Designing an antibody Fv against a HigA family antidote protein

The target is a bacterial addiction module antidote protein of the HigA family: MKMYNPPHPGEVLWGLYLEPGNMTITDAAKALGMTRTALSEIVNGKRGISPKVAIKLGKAFSCSASSWLGMQSKYDLWHAEQAYNADDVQVLFERETPRETAAETATA

The starting binder is: VH: QVQLVQSGAEVKKPGASVKVSCKASGYTTSTRGTHWVRQAPGQGLEWMGRIFPELGETKYAPRLQDRVTMTRDTSTSTVYMELSSLRSEDTAVYYCARRKNQEEYYWGQGTTVTVSS VL: DVVMTQSPLSLPVTLGQPASISCKSSQSFVRPFGGHNLNWFQQRPGQSPRRLIYEVSKRVSGVPDRFSGSGSGTDFTLKISRVEAEDVGVYYCMQSSPNSNTFGQGTRLEIK

Folding the sequences together gives this model.
């Protein structure tokens, strides 16, 4: 399912994991083996979650590394789609559609 | 720009309940917590608790946990604070607050609740 | 329960002079990494509170640099290096624990 304007994963990190426990950015950064600046930029949506950071978050919280990276990818894709169109890109390969499409045209 | 709009002033008798609403206008993420803070006339601030609207998870101040309930309606971006078994010392202005960023909060305008016989 | 005790409760200050507000907690929080989630709020007359300082000493963006916070353990201090007329109001410390937040009773700053 395509998300409309998905939150930056840093907002999820702050709102679901850090804020509920009243954890400071300083303490979380120490626990994750990160600089405070790096974590602060992620929480503020100024820096994305790298694979290494996703592994750290997967260890620290009950949300897997692949889930963190998935959130980052959904965020990046949605924002790229707002700024870019592919009208100048040709379709180079079309897959055969499932039989349901053929059934729909046959019943007409 | 987010704005928190609270329900209007209420006058209650001892033993009654009051339910104050706090509605967010504008875009907000469902992951942000909403805090409730009250201030009796001429007195200091008292943190009452918080709710995280997406999950409905709550934490209450220990002194109030027997009487306070916080709920939400995610479809209207509204959170509620209900305080039961009201006493005269519950007369206060009740504020909601929600994180704007890691440093700042949006604050509601406050709701005056008066408990008198 | 943590109790946060502020002193003084009333602080008349001459315009342009420094001010200092103490905040003491009834117990030292055990934190895994040594940090303190200690905040300072300002409430001007007739207004909602606003946060000035977070994590003991970090100024919220837009707060004048005449405000500074310090402290550790159970003892914390807010300083205003040179009080201005706009600083009139009540100042609250607040300590955050994993399960709750606790305000001090407030310090009323007035220009004398």
């Amino acid at each position: 399912m395509k998300m409309y304007n998905p939150p930056h994963p840093g907002e999820v990190l702050w709102g679901l994991y850090l804020e509920p426990g009243n954890m400071t950015i300083t303490d979380a950064a120490k626990a994750l083996g990160m600089t405070r600046t790096a974590l602060s930029e992620i929480v503020n949506g100024k820096r994305g979650i790298s694979p290494k950071v996703a592994i750290k978050l997967g260890k620290a919280f009950s949300c897997s590394a692949s889930s963190w990276l998935g959130m980052q990818s959904k965020y990046d894709l949605w924002h790229a789609e707002q700024a870019y169109n592919a009208d100048d890109v040709q379709v180079l390969f079309e897959r055969e559609t499932p039989r349901e499409t053929a059934a729909e045209t046959a019943t007409a | 720009q987010v704005q928190l709009v609270q329900s209007g002033a209420e006058v209650k008798k001892p033993g009654a309940s009051v339910k104050v609403s706090c509605k967010a206008s504008g875009y907000t993420t469902s992951t942000r917590g909403t805090h409730w803070v009250r201030q009796a006339p001429g007195q200091g601030l008292e943190w009452m608790g918080r709710i995280f609207p997406e999950l409905g998870e709550t934490k209450y101040a220990p002194r109030l946990q027997d009487r306070v309930t916080m709920t939400r309606d995610t479809s209207t971006s509204t959170v509620y604070m209900e305080l039961s078994s009201l006493r005269s010392e519950d007369t206060a202005v009740y504020y909601c607050a929600r994180r704007k960023n890691q440093e700042e909060y949006y604050w509601g305008q406050g709701t005056t609740v008066t408990v008198s016989s | 329960d943590v109790v946060m005790t502020q002193s003084p409760l009333s602080l008349p200050v001459t315009l342009g002079q420094p001010a200092s507000i103490s905040c003491k907690s009834s117990q030292s929080f055990v934190r895994p990494f040594g940090g303190h989630n200690l905040n300072w709020f300002q409430q001007r007359p007739g207004q909602s509170p606003r946060r000035l300082i977070y994590e003991v000493s970090k100024r919220v963006s837009g707060v004048p640099d005449r405000f500074s916070g310090s402290g550790s353990g159970t003892d914390f201090t807010l300083k205003i290096s040179r009080v201005e007329a706009e600083d009139v109001g009540v100042y609250y410390c607040m300590q955050s624990s994993p399960n709750s937040n606790t305000f001090g009773q407030g310090t009323r700053l007035e220009i004398k």

Every structure and change in binding described here is predicted, not measured. Each chain is numbered sequentially, with H: and L: marking the binder's heavy and light chains and no prefix for the target.

1. What happens to binding when the binder carries H:R50L? It probably deteriorates sharply. H:R50, in CDR-H2, rests against P20 and hydrogen bonds to its backbone. Leucine's side chain cannot make that bond, which may be why the variant has no reliable modelled pose. The starting design remains the current lead until a variant beats it.

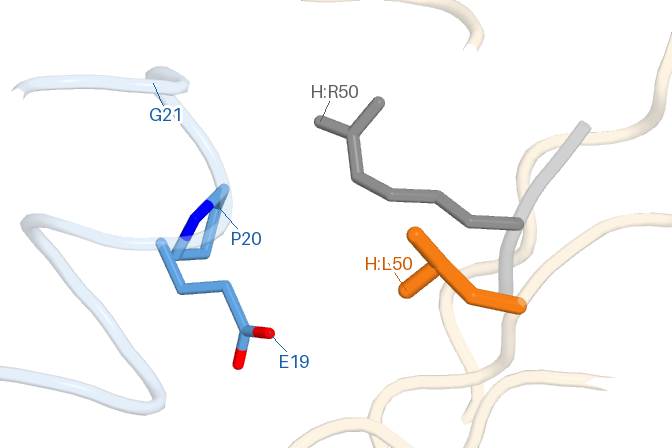
H:R50L is shown with the old side chain gray, the new one orange, and target residues E19, P20 and G21 blue. These views use one predicted model apiece and draw its polar contacts as dashes; the text goes by what most predictions agree on, which may be fewer bonds.

2. Should we expect H:Q102P to boost binding? No, expect a steep decline. H:Q102, in CDR-H3, hydrogen bonds to S40, and with proline the binder's placement becomes uncertain. This design may depend on that bond or on a loop shape that proline disturbs.

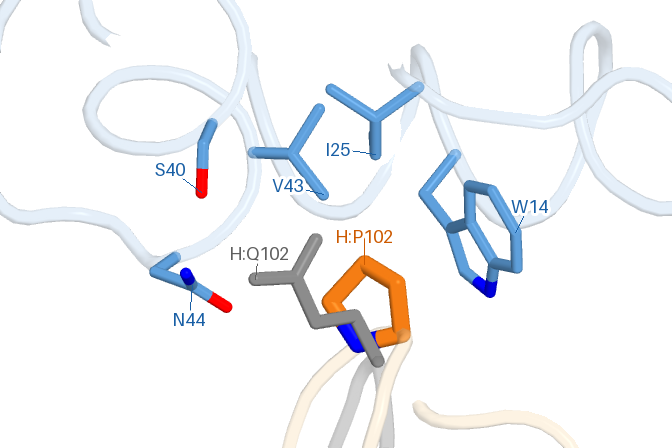
H:Q102P is shown with target residues W14, I25, S40, V43 and N44.

3. Do L:F33S and L:E55K together strengthen the binder's hold? No, predicted binding gets much weaker. L:F33 in CDR-L1 lies against D27, K30 and A31, while L:E55 in CDR-L2 hydrogen bonds to T26 and forms a salt bridge with R36. No dependable complex emerges. Losing the ring, facing R36 with a positive charge, or both could be responsible.

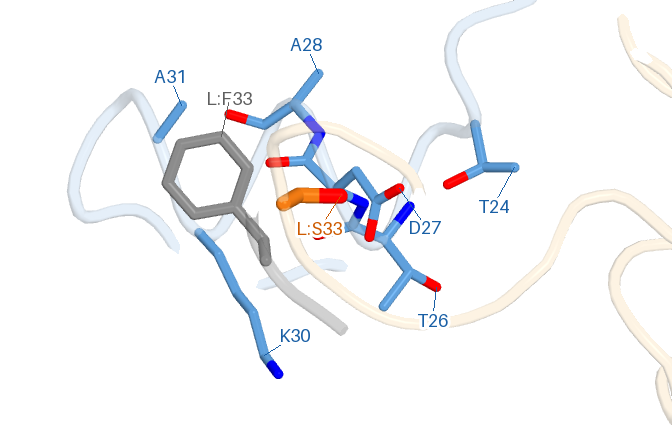
L:F33S is overlaid on the earlier pose beside target residues T24, T26, D27, A28, K30 and A31.

4. Is the version with H:T29K and L:S96T a better binder than the current lead? No, it is predicted to be far poorer. H:T29 in CDR-H1 only grazes E11, and L:S96 in CDR-L3 sits against N22. Threonine's extra methyl might crowd N22, but the new contacts are uncertain and the two effects cannot be separated.

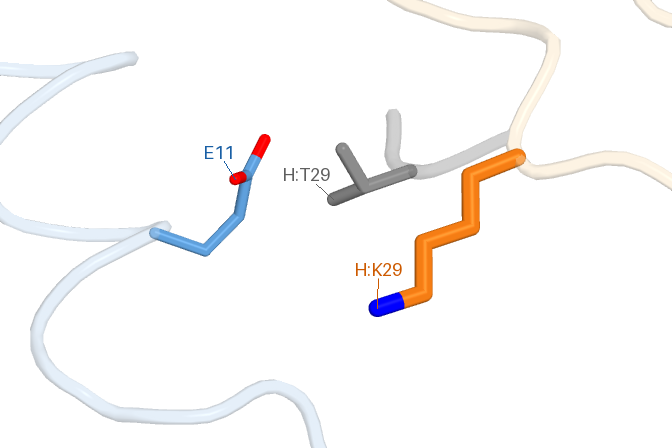
H:T29K is overlaid on the earlier pose beside target residue E11.

5. Suppose we need a binder at least as good as the current lead: does H:L55I with L:S97H clear that bar? No, it likely falls far short. H:L55 in CDR-H2 touches the target's L16, and the backbone of L:S97 in CDR-L3 hydrogen bonds to N22. The variant cannot be placed with confidence; altered branching or histidine's bulk may spoil the fit.

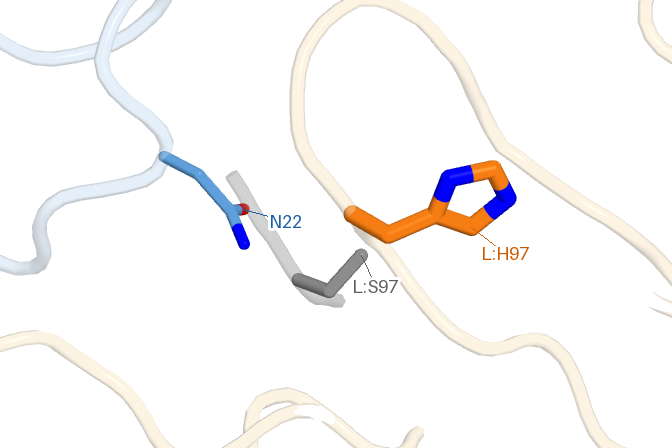
L:S97H is shown with target residue N22.

6. What happens when the binder carries H:G33A and H:R99D? Binding probably deteriorates. H:G33 in CDR-H1 hardly reaches E19, but H:R99 in CDR-H3 forms salt bridges with E11 and E19 and leans on W14. Aspartate would plausibly repel both glutamates, although no trustworthy pose confirms this and the alanine may contribute.

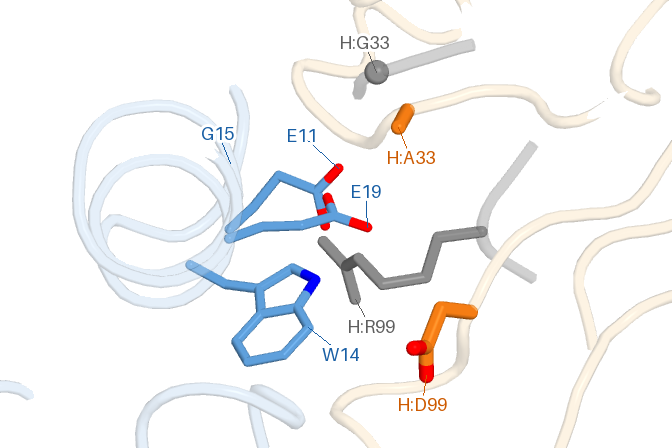
H:R99D and H:G33A are shown with target residues E11, W14, G15 and E19.

7. Should we expect H:T29R to boost binding? No, expect a large decline. Arginine could in principle pair with E11, yet the variant has no convincing docked position. The original threonine's faint contact with E11 does not explain so large a loss.

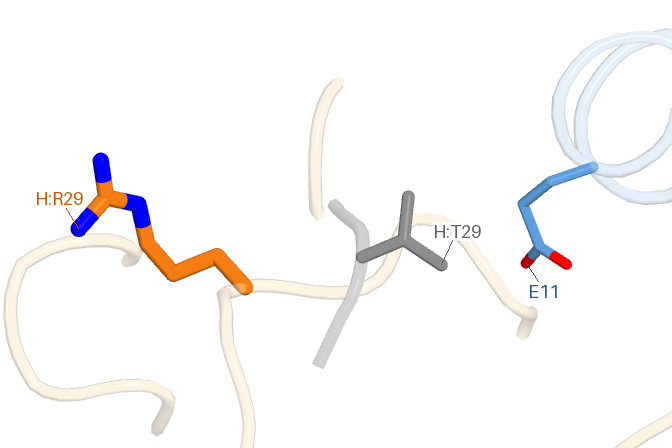
H:T29R is overlaid on the earlier pose beside target residue E11.

8. Does L:S97M strengthen the binder's hold? No, modelled binding gets much weaker. L:S97 bonds to N22 through its backbone, which methionine also has, yet the pose becomes unreliable. Perhaps a larger side chain shifts the loop that presents this backbone.

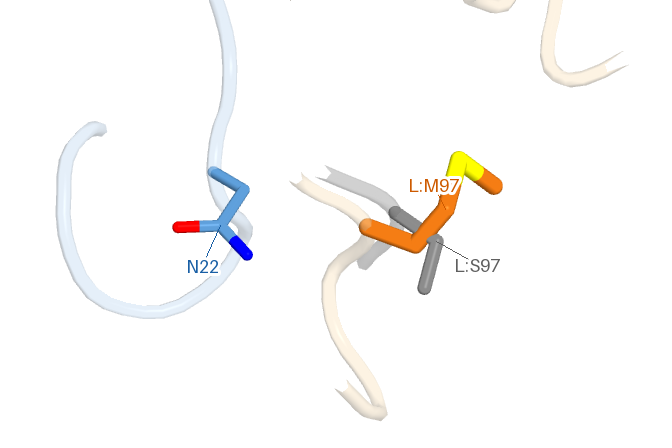
L:S97M is overlaid on the earlier pose beside target residue N22.

9. Is the L:S96D version a better binder than the current lead? No, it is predicted to be poorer. Serine fits against N22, whereas aspartate's contacts cannot be established. Partly burying a charge there may be costly.

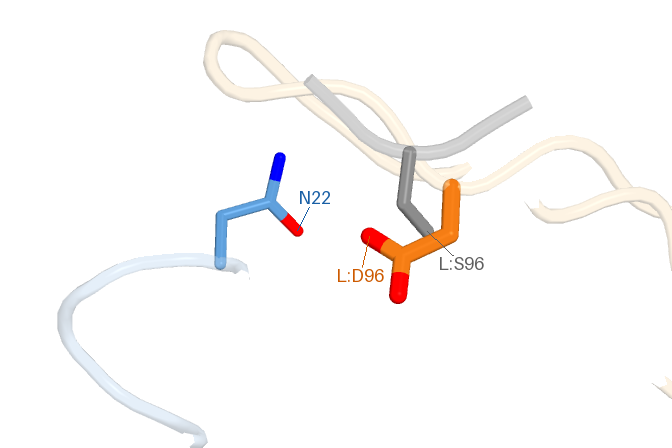
L:S96D is shown with target residue N22.

10. Does the variant with H:R99S and L:F33N at least match the current lead? No, it likely falls well short. It removes both the arginine that pairs with E11 and E19 and the ring that covers D27, K30 and A31. Either loss could explain why no clear binding pose remains.

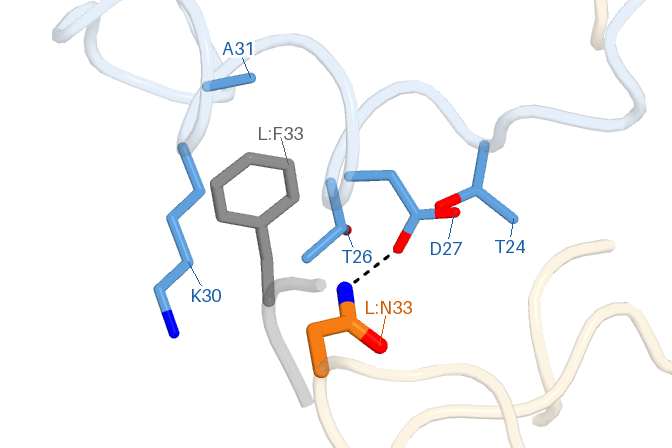
L:F33N is shown with target residues T24, T26, D27, K30 and A31.

11. What happens when the binder carries L:G35S? Binding probably improves greatly. L:G35, in CDR-L1, offers only a backbone hydrogen bond to D27. Serine keeps it, adds hydrogen bonds to T24 and D27, and nestles against T24 and T26. The backbone of L:F33 also gains a bond to D27. A small hydroxyl seems well suited to the polar start of this target helix, and the variant becomes the current lead.

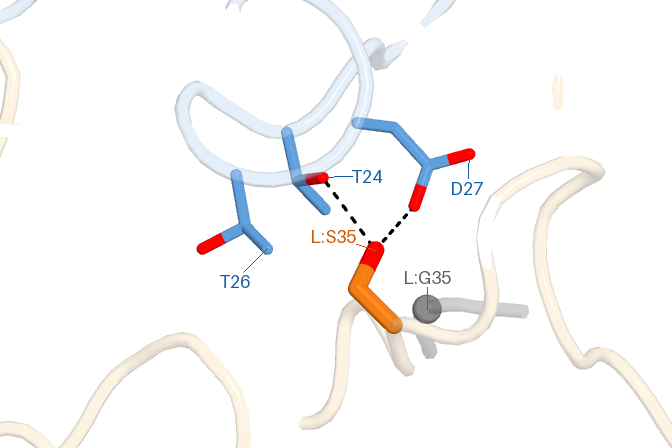
L:G35S is shown with target residues T24, T26 and D27.

12. Should we expect L:S35A to boost binding? No, expect a decline. Alanine touches T26 but loses the bonds to T24 and D27. Heavy-chain contacts shift too: H:R50 loses its bond to P20, for example, while H:H35 gains one to E19. Since alanine is serine without the hydroxyl, that group appears to matter, and L:S35 stays.

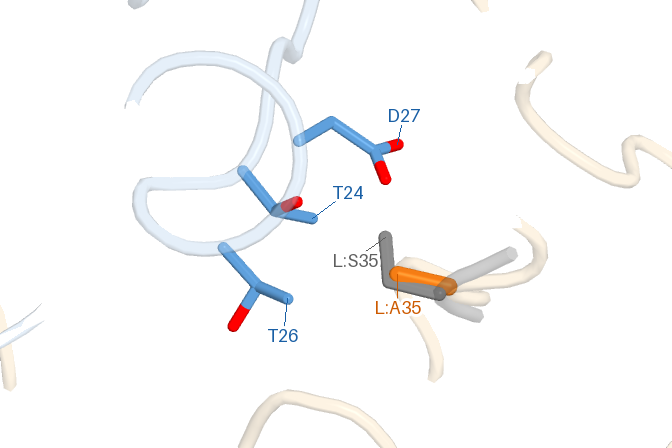
L:S35A is shown with target residues T24, T26 and D27.

13. Do H:F52Y and L:S97T strengthen the binder's hold? No, predicted binding gets much weaker. In CDR-H2, tyrosine lies against E19 and P20 as phenylalanine does. L:T97, however, loses the backbone bond to N22, while L:N37 and L:S96 rearrange their contacts with that residue. Disruption around N22 is a plausible cause, but H:R50 also stops packing against P20, and the tyrosine cannot be excluded.

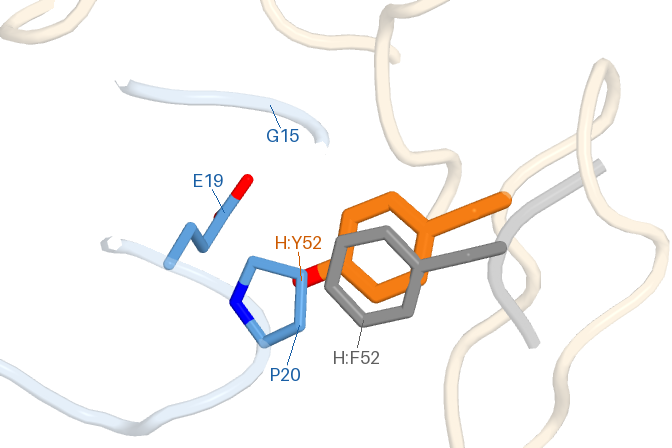
H:F52Y is shown with target residues G15, E19 and P20.

14. Is the version with L:Y54A and L:S96Y a better binder than the current lead? No, it is predicted to be much poorer. The framework residue L:Y54 only brushes R36, and L:S96 adjoins N22. With no credible pose, we can only suggest that tyrosine crowds N22 or that alanine leaves the neighbouring CDR-L2 less supported.

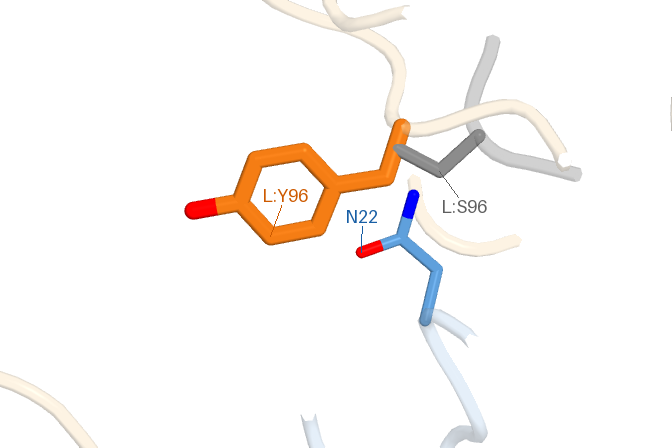
L:S96Y is shown with target residue N22.

15. Is the L:R31I variant at least as good as the current lead? No, it likely falls far short. L:R31, in CDR-L1, rests against D27, which isoleucine scarcely reaches. L:F33 loses its backbone bond to D27, L:S35 its packing against T24, and H:E54 its contact with the target's L16. A branched, nonpolar side chain may sit badly beside the polar patch around D27.

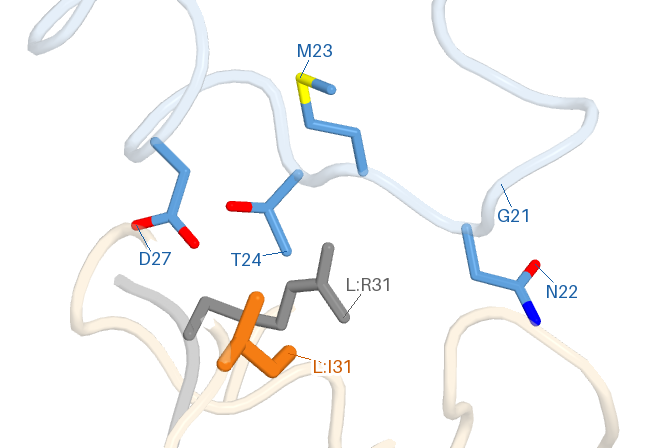
L:R31I is shown with target residues G21, N22, M23, T24 and D27.

16. What happens when the binder carries H:F52I and L:R31Q? Binding probably improves. H:I52 keeps the contact with P20 but gives up E19. L:Q31 hydrogen bonds to the backbones of N22 and T24 and to the T24 side chain, and it fits against M23, T24 and D27. An amide can both donate and accept hydrogen bonds, which may suit this loop, although neither mutation is tested alone. Both join L:G35S in the current lead.

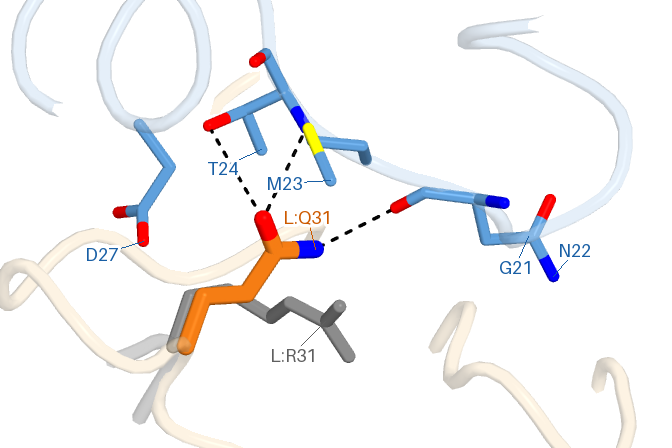
L:R31Q is shown with target residues G21, N22, M23, T24 and D27.

17. Should we expect H:Q102P to boost binding in this background? No, expect about the same binding. H:Q102 now lies against W14 and N44 without bonding to S40, and proline keeps both contacts. Nearby, H:H35 gains a bond to E19 as H:R99 stops packing against it. Having no S40 bond to lose may explain the contrast with variant 2. The current lead keeps its glutamine.

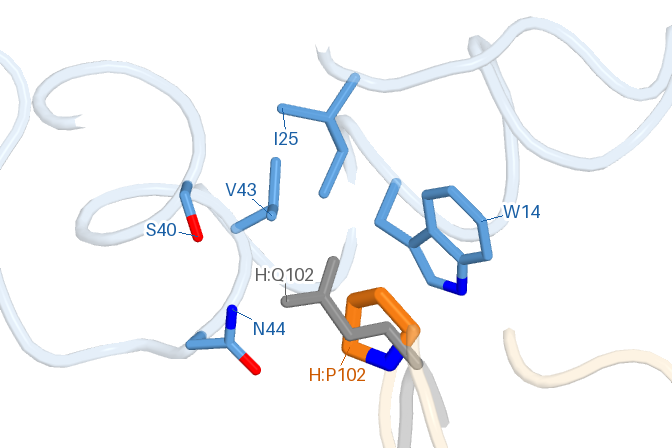
H:Q102P is shown with target residues W14, I25, S40, V43 and N44.

The best design overall is variant 16, which carries H:F52I, L:R31Q and L:G35S and is predicted to bind far better than the start.

Its sequence is: VH: QVQLVQSGAEVKKPGASVKVSCKASGYTTSTRGTHWVRQAPGQGLEWMGRIIPELGETKYAPRLQDRVTMTRDTSTSTVYMELSSLRSEDTAVYYCARRKNQEEYYWGQGTTVTVSS VL: DVVMTQSPLSLPVTLGQPASISCKSSQSFVQPFGSHNLNWFQQRPGQSPRRLIYEVSKRVSGVPDRFSGSGSGTDFTLKISRVEAEDVGVYYCMQSSPNSNTFGQGTRLEIK

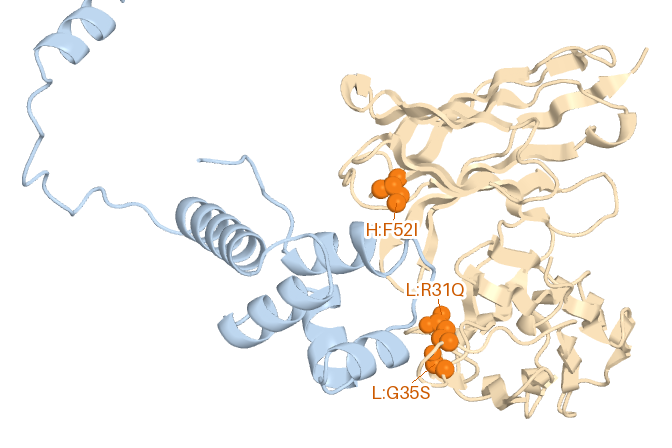
The whole final complex is shown with the target pale blue, the binder pale orange, and side chains that differ from the start as orange spheres.

So what does this target want from a binder? The predictions favor neutral, hydrogen-bonding side chains in CDR-L1, facing the stretch from N22 to D27. The evidence is clearest for L:S35, while L:Q31 is favored in combination with H:I52 against P20. They also favor keeping the small serines L:S96 and L:S97 beside N22, and the hydrogen-bond donor H:R50 at the backbone of P20. The positive H:R99 near E19, the negative L:E55 near R36 and the aromatic L:F33 against the helix look worth preserving too, though each is changed only alongside another mutation.

The predictions disfavor larger side chains in place of the two CDR-L3 serines, a positive charge in place of H:T29, and nonpolar replacements for H:R50, L:R31 or L:S35. Variants that reverse the charge of H:R99 or L:E55 also fare poorly. Proline in place of H:Q102 brings no predicted gain, and whether it is tolerated depends on the rest of the design.